# Fitting a helical minibinder to a DUF317 domain

The binder in this run covered a stretch of β-sheet and its neighbouring loops on a DUF317 domain-containing protein from Streptacidiphilus. That surface mixes valine, tyrosine and histidine side chains with several acidic ones, and the 92-residue minibinder met it mainly with its third and fourth helices.

Target sequence: MLTDHEATAVLDLITRRGWAVVATPDGNVHGTSPDGRIYLAWLPEDPSAWSRGIIWDLHVRPEHGPGWRQEFGPDTPSTAVAAFLAALLAPVA

Starting binder: MSLNIKKLKEEDRLLLEEGLEELKELVDPELAEYIFDLAFRIVEEGESESIISVRRFRNILIGIVQQRIEEGKPADPEEIKEQFIKIYRAMQ

Structure prediction before any mutation:
């Protein structure tokens, strides 16, 4: 089983994109996109997230269409989460 | 203004009290109470379907204050409120 103990790929991505990033005392991280439409949490230390098998919690409020959520568990490589997010943030030609 | 903890479950009330005590270790206790109350009012004034747990509420608020202190910024209540509002709205 592949596990990823670090969020570096994802956190570097959102930092380079100018997101507001807040690390909390429990060891979790919360990011908000500059336009306020995307929220991303990394939750290695959230008991309710762990009970549901989740370490990443993504909320998206697109300019057009309904909001949606995507969750990832601890077995998802952080590079895969970063690729998902990069695709989401890519400009549409 | 104080939090209306009478309407919360006991475990939520304890979580809020623990968070406030932690915040009082970071800033002046009266300022900690004021900041906590401002942020809680944002959540209270939201709709009943607000999507923030008590645990996330307290920890995000503490994280904002810690980050500001680490950056050498004042623990200004209005600026902290603005940061909290941005995160809270993005979660909706």
């Amino acid at each position: 089983m592949l596990t990823d103990h670090e969020a570096t790929a994802v956190l570097d991505l959102i930092t380079r994109r100018g997101w507001a990033v807040v690390a909390t005392p429990d060891g979790n991280v919360h990011g908000t996109s500059p336009d306020g439409r995307i929220y991303l949490a990394w939750l290695p230390e959230d008991p309710s997230a762990w009970s549901r098998g989740i370490i990443w919690d993504l909320h998206v409020r697109p300019e057009h269409g309904p909001g949606w959520r995507q969750e990832f568990g601890p077995d998802t490589p952080s590079t895969a989460v970063a690729a998902f997010l990069a695709a989401l943030l890519a400009p549409v030609a | 203004m104080s939090l209306n903890i009478k309407k919360l479950k006991e475990e939520d009330r304890l979580l809020l009290e623990e968070g406030l005590e932690e915040l009082k270790e970071l800033v002046d206790p009266e300022l900690a109470e004021y900041i906590f109350d401002l942020a809680f009012r944002i959540v209270e004034e939201g709709e009943s379907e607000s999507i923030i747990s008590v645990r996330r509420f307290r920890n995000i608020l503490i994280g904002i204050v810690q980050q500001r202190i680490e950056e050498g910024k004042p623990a200004d209540p209005e600026e902290i409120k603005e940061q909290f509002i941005k995160i809270y709205r993005a979660m909706q």

Every structure and binding outcome here was computed, not measured. Each step mutated the best design so far, called the template, and was compared with it.

## Step 1: R56→Y, Q66→F, A90→V

Binder R56 lay against target H30, hydrogen-bonded to Y39 and formed salt bridges with D46 and D57. Binder Q66 grazed target P25, while A90 rested on target T32 and Y39.

The result was a large predicted loss, with no reliable pose. Tyrosine cannot form salt bridges and valine needs more room than alanine, so either could have contributed.

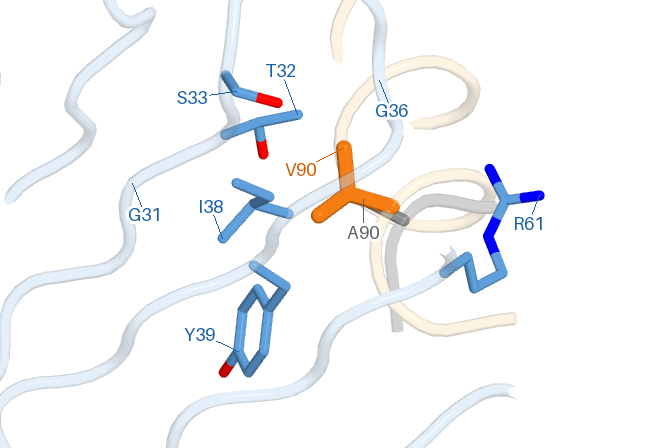
A90→V overlaid on the template pose near target T32 and Y39, with the old side chain gray, the new one orange and target residues blue. Only one of the repeated predictions is pictured each time, with dashes for its possible hydrogen bonds; a bond that most other predictions lack is treated as absent in the text.

## Step 2: E22→I, A90→R, M91→V

Binder E22 brushed target P25, and A90 sat on target T32 and Y39. Binder M91 leaned on target Y39 and made a backbone hydrogen bond to H59.

This variant was expected to be a much weaker binder. The pose shifted, leaving I22 without steady contact and R90 and V91 only skimming target R61. Binder I87 left target Y39 for A20, V21 and T32, and the Q67 hydrogen bond and K86 packing disappeared. A long arginine may not have fitted where alanine had.

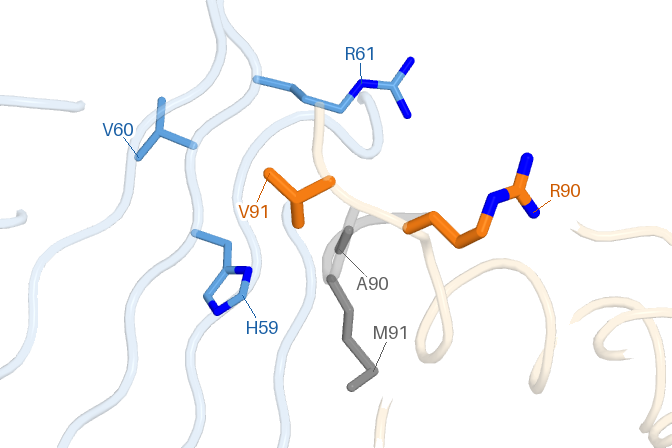
M91→V and A90→R near target H59 and R61, with the old binder overlaid on the new pose.

## Step 3: I87→N, R89→H

Binder I87 nestled against target V22 and Y39, whereas R89 only just reached target R61.

The pair was predicted to be severely damaging, and the binder's placement became uncertain. A polar asparagine on that hydrophobic patch seems the likelier cause.

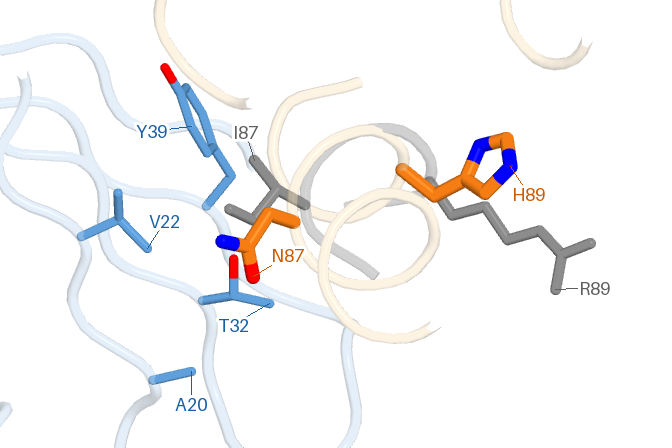
I87→N and R89→H overlaid on the template pose, with target V22, T32 and Y39.

## Step 4: I60→L, G63→E

Binder I60 pressed on target H30, and G63 lightly touched the target segment from V22 to P25.

A large predicted loss followed, without a dependable complex. Glycine lets a helix approach very closely, so glutamate may have collided with the target, though the differently branched leucine could also have mattered.

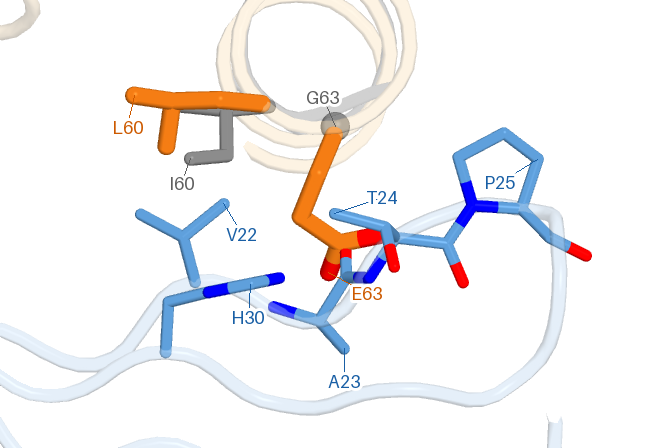
G63→E and I60→L overlaid on the template pose, with target V22 to P25 and H30.

## Step 5: R56→T, M91→A, Q92→E

Binder R56 engaged target H30, Y39, D46 and D57, M91 contacted target Y39 and H59, and Q92 grazed target R61.

The mutations were predicted to be highly damaging. T56 merely brushed target H30 and D46, while A91 kept both the packing and the backbone hydrogen bond, and E92 skimmed target H59 and R61. That points to the missing arginine, as threonine has neither its reach nor its charge.

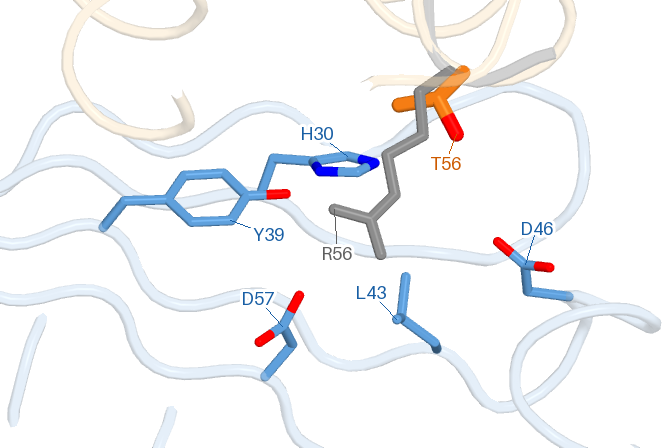
R56→T with target H30, Y39, D46 and D57.

## Step 6: R56→F, Q66→V

Binder R56 again gave up its place among target H30, Y39, D46 and D57, and Q66 its light touch on target P25.

This design was expected to be a weaker binder. F56 still lay against target H30, but the hydrogen bond and salt bridges were gone, and V66 made no steady contact. An aromatic ring apparently replaced only the packing part of arginine's job.

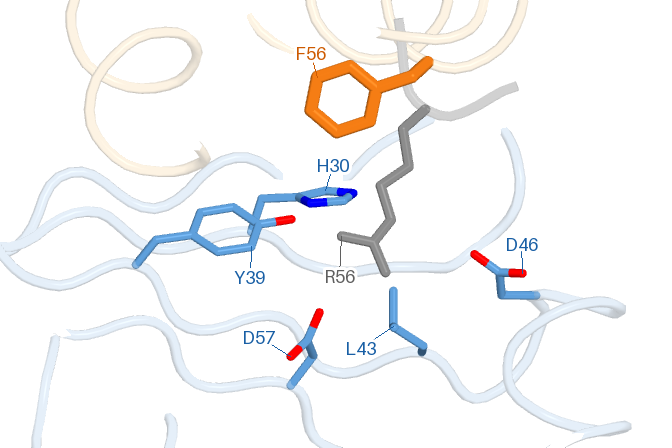
R56→F with target H30, Y39, D46 and D57.

## Step 7: I87→T, M91→H

Both binder residues, I87 and M91, rested on target Y39. I87 also reached target V22, and M91 bonded to target H59 through its backbone.

The predicted loss was large, and no trustworthy pose emerged. Making both side chains more polar probably weakened the hydrophobic cover over the tyrosine.

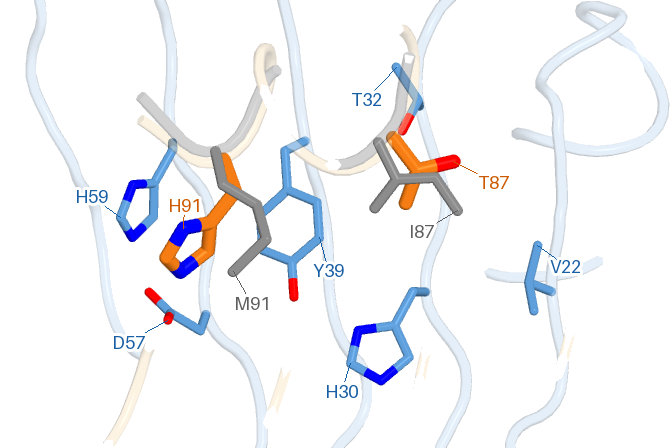
M91→H and I87→T with target V22, Y39 and H59.

## Step 8: I51→V, R89→Y

Binder I51, in a loop, had no steady contact, and R89 brushed target R61.

The mutations were predicted to be tolerated, with little change, and the template was kept. V51 stayed clear of the target and Y89 grazed R61 much as arginine had, suggesting that neither position carried much load in this pose.

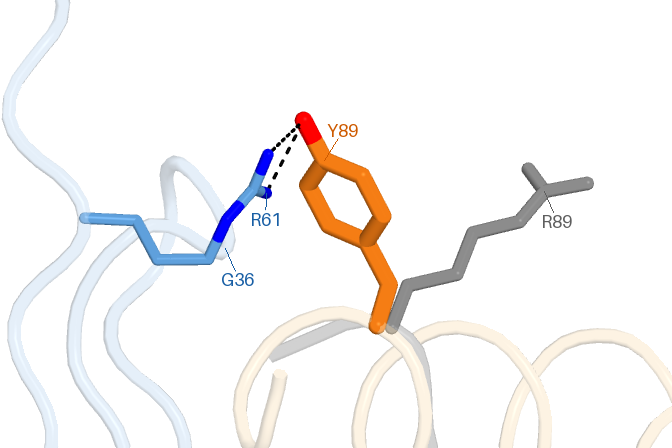
R89→Y with target G36 and R61.

## Step 9: E49→P, I85→E

Neither binder E49, in a loop, nor I85, on the fourth helix, touched the target consistently.

Together the mutations brought a predicted gain, and this design became the template. Neither new residue made steady contact, but binder I51 now settled on target H59 and R56 reached target L43. Proline may have stiffened the loop in a useful shape, although its effect cannot be separated from that of E85.

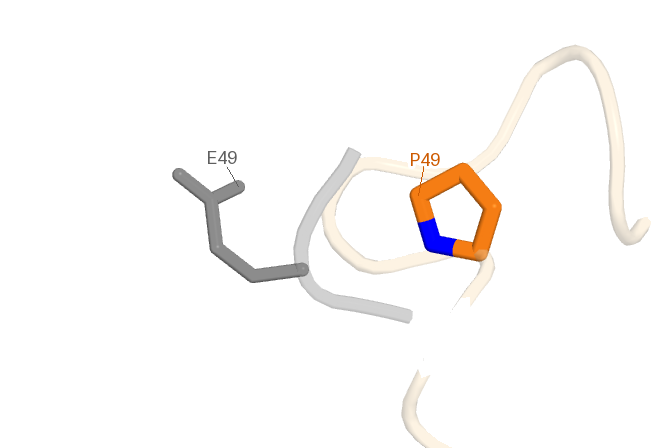
E49→P with the old binder overlaid on the new pose and no target residue close enough to draw.

## Step 10: R56→I, N59→F, M91→L

Binder R56 held its polar network and lay against target H30 and L43. Binder N59 touched target T24 and hydrogen-bonded to D26, while M91 contacted target Y39 and H59.

The variant was expected to be a far weaker binder and could not be placed reliably. Hydrophobic residues at 56 and 59 would leave the target's aspartates without their partners, a plausible cost.

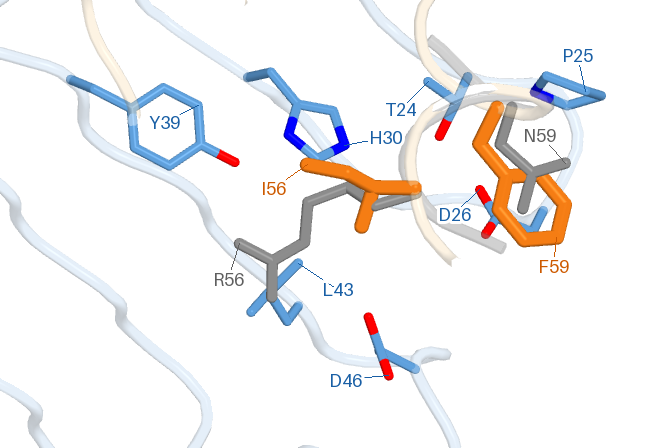
R56→I and N59→F overlaid on the template pose, with target D26, H30, Y39 and D46.

## Step 11: R56→W, G63→T, A90→I

Binder R56 bridged target D46 and D57, G63 skimmed target V22 to P25, and A90 sat on target Y39.

These mutations were predicted to be very damaging, leaving the pose unresolved. All added bulk and tryptophan also removed a charge, so crowding and lost salt bridges were both possible causes.

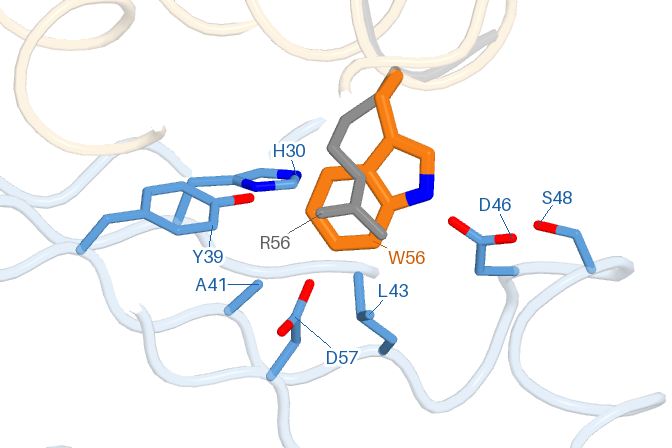
R56→W overlaid on the template pose, with target H30, Y39, D46 and D57.

## Step 12: I60→A, I62→R, R89→K

Binder I60 covered target H30, I62 lay on target P25, and R89 grazed target R61.

The outcome was another large predicted loss, with no convincing docked structure. Position 89 had accepted tyrosine, so the removal of hydrophobic packing at 60 and 62 is the more likely explanation.

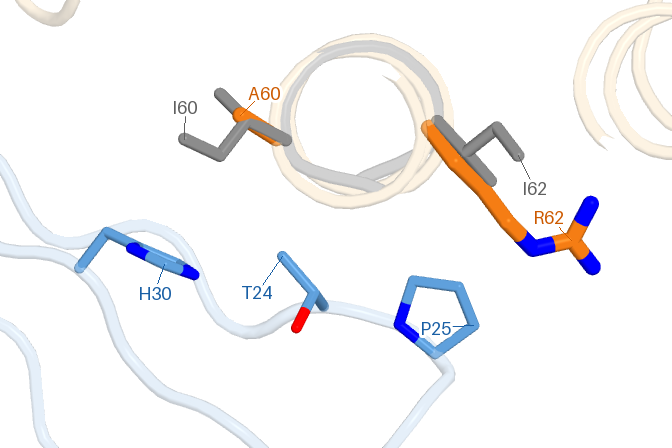
I60→A and I62→R overlaid on the template pose, with target T24, P25 and H30.

## Step 13: Q67→N, K86→R, Q92→R

Binder Q67 hydrogen-bonded to the backbone of target V21, K86 rested on target T32, and Q92 brushed target R61.

The design was expected to be a weaker binder. N67 and R92 made no steady contact and R86 only grazed target T32. Binder I51 and R56 also lost their packing on target H59 and L43. Asparagine, one carbon shorter than glutamine, may have fallen short of the backbone.

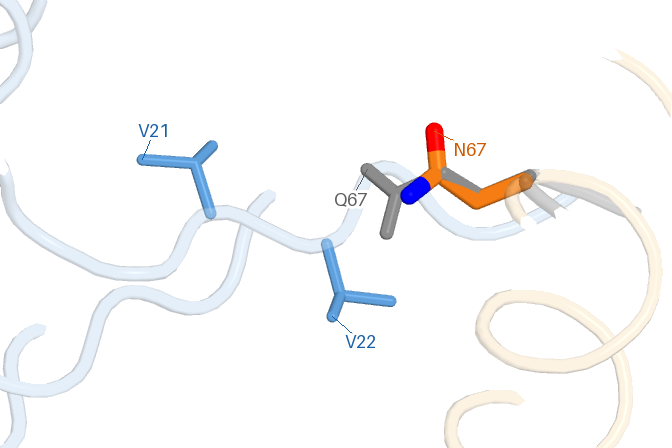
Q67→N with target V21 and V22.

## Step 14: R55→F, G63→M

Binder R55 leaned on target P47, and G63 lay close to target V22 through P25.

A large predicted loss resulted, and the binding pose was uncertain. Methionine joined glutamate and threonine in faring poorly at 63, consistent with a lack of space, though F55 may have shared the blame.

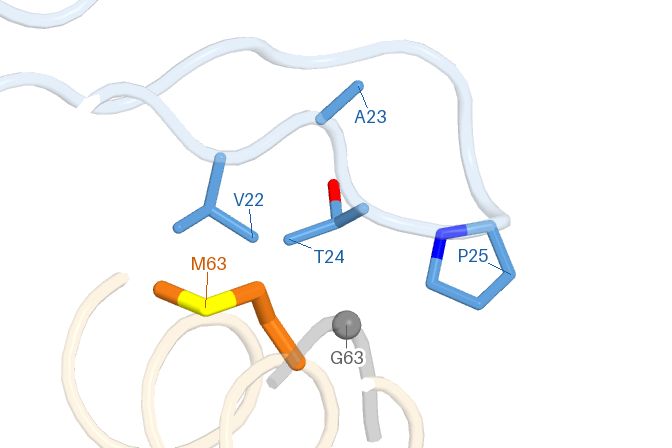
G63→M with target V22, A23, T24 and P25.

## Step 15: M1→S, R58→K, K86→E

Binder M1 and R58 had no steady target contact, while K86 rested on target T32.

The combination was predicted to be advantageous and was carried forward as the template. S1 and K58 remained out of contact, E86 only brushed target T32, and binder R56 lost its packing on target L43. These contacts do not explain the gain, and no single mutation can be credited.

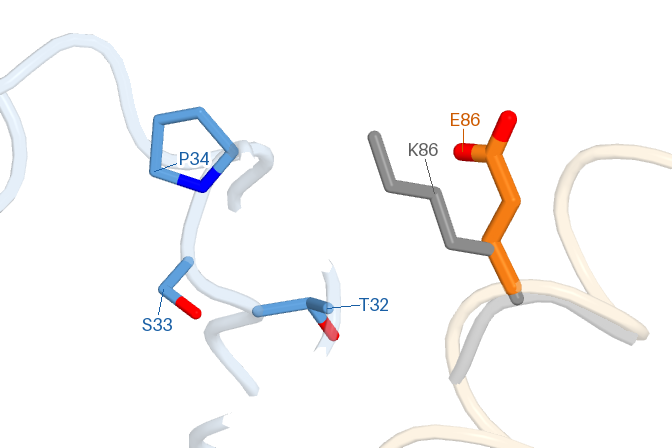
K86→E with target T32, S33 and P34.

## Step 16: E71→Q, Q83→E

Binder E71, on the third helix, and Q83, on the fourth, both lacked steady target contact.

The swap was predicted to be neutral, so the template stayed. The new residues were also out of contact, which probably explains why moving a charge between them mattered little.

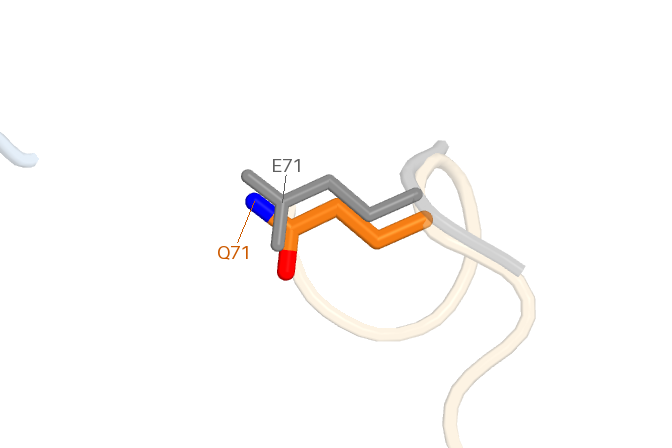
E71→Q with no target residue close enough to draw.

## Step 17: G63→D, A90→Q

Binder G63 skimmed target V22 to P25, and A90 sat against target T32 and Y39.

This variant was expected to be a much weaker binder, and no credible pose was found. As in every earlier enlargement at either position, the new side chains may simply not have fitted.

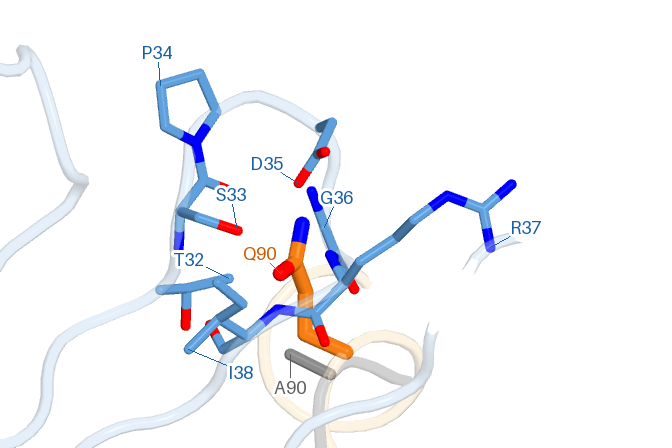
A90→Q overlaid on the template pose, with target T32, G36 and I38.

## The final design

The best design came from step 15 and carried M1→S, E49→P, R58→K, I85→E and K86→E. It was expected to be a stronger binder than the start, and its interface was predicted with confidence.

Final binder: SSLNIKKLKEEDRLLLEEGLEELKELVDPELAEYIFDLAFRIVEEGESPSIISVRRFKNILIGIVQQRIEEGKPADPEEIKEQFEEIYRAMQ

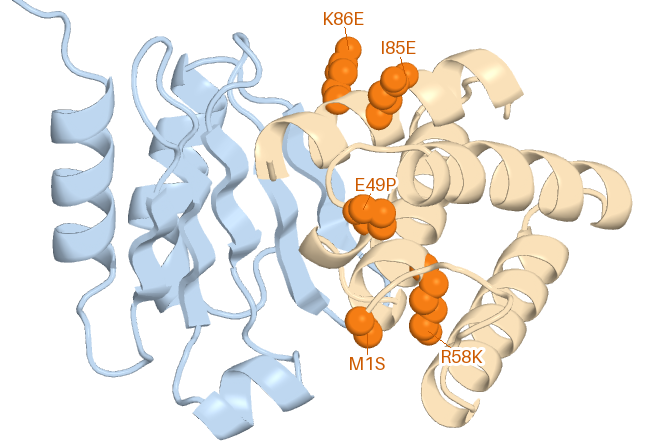
The whole final complex, with the target pale blue, the binder pale orange and side chains that differ from the start as orange spheres.

## What this target wants

The predictions favored arginine at binder position 56, which in the final model lay on target H30, hydrogen-bonded to Y39 and paired with D57. Polar partners for target D26 and the V21 backbone came from binder N59 and Q67.

Hydrophobic packing supplied much of the rest. Binder I60, I62 and I64 covered target H30, P25 and V22, while I87, A90 and M91 gathered on target Y39. At the edge, binder I51 met target H59 and R69, and R55 met target P47.

Mutations always came in groups, so these preferences are inferences. The predictions favored leaving the core intact and varying its surroundings, while avoiding uncharged residues at 56, polar ones at 87, and anything larger than glycine at 63 or alanine at 90.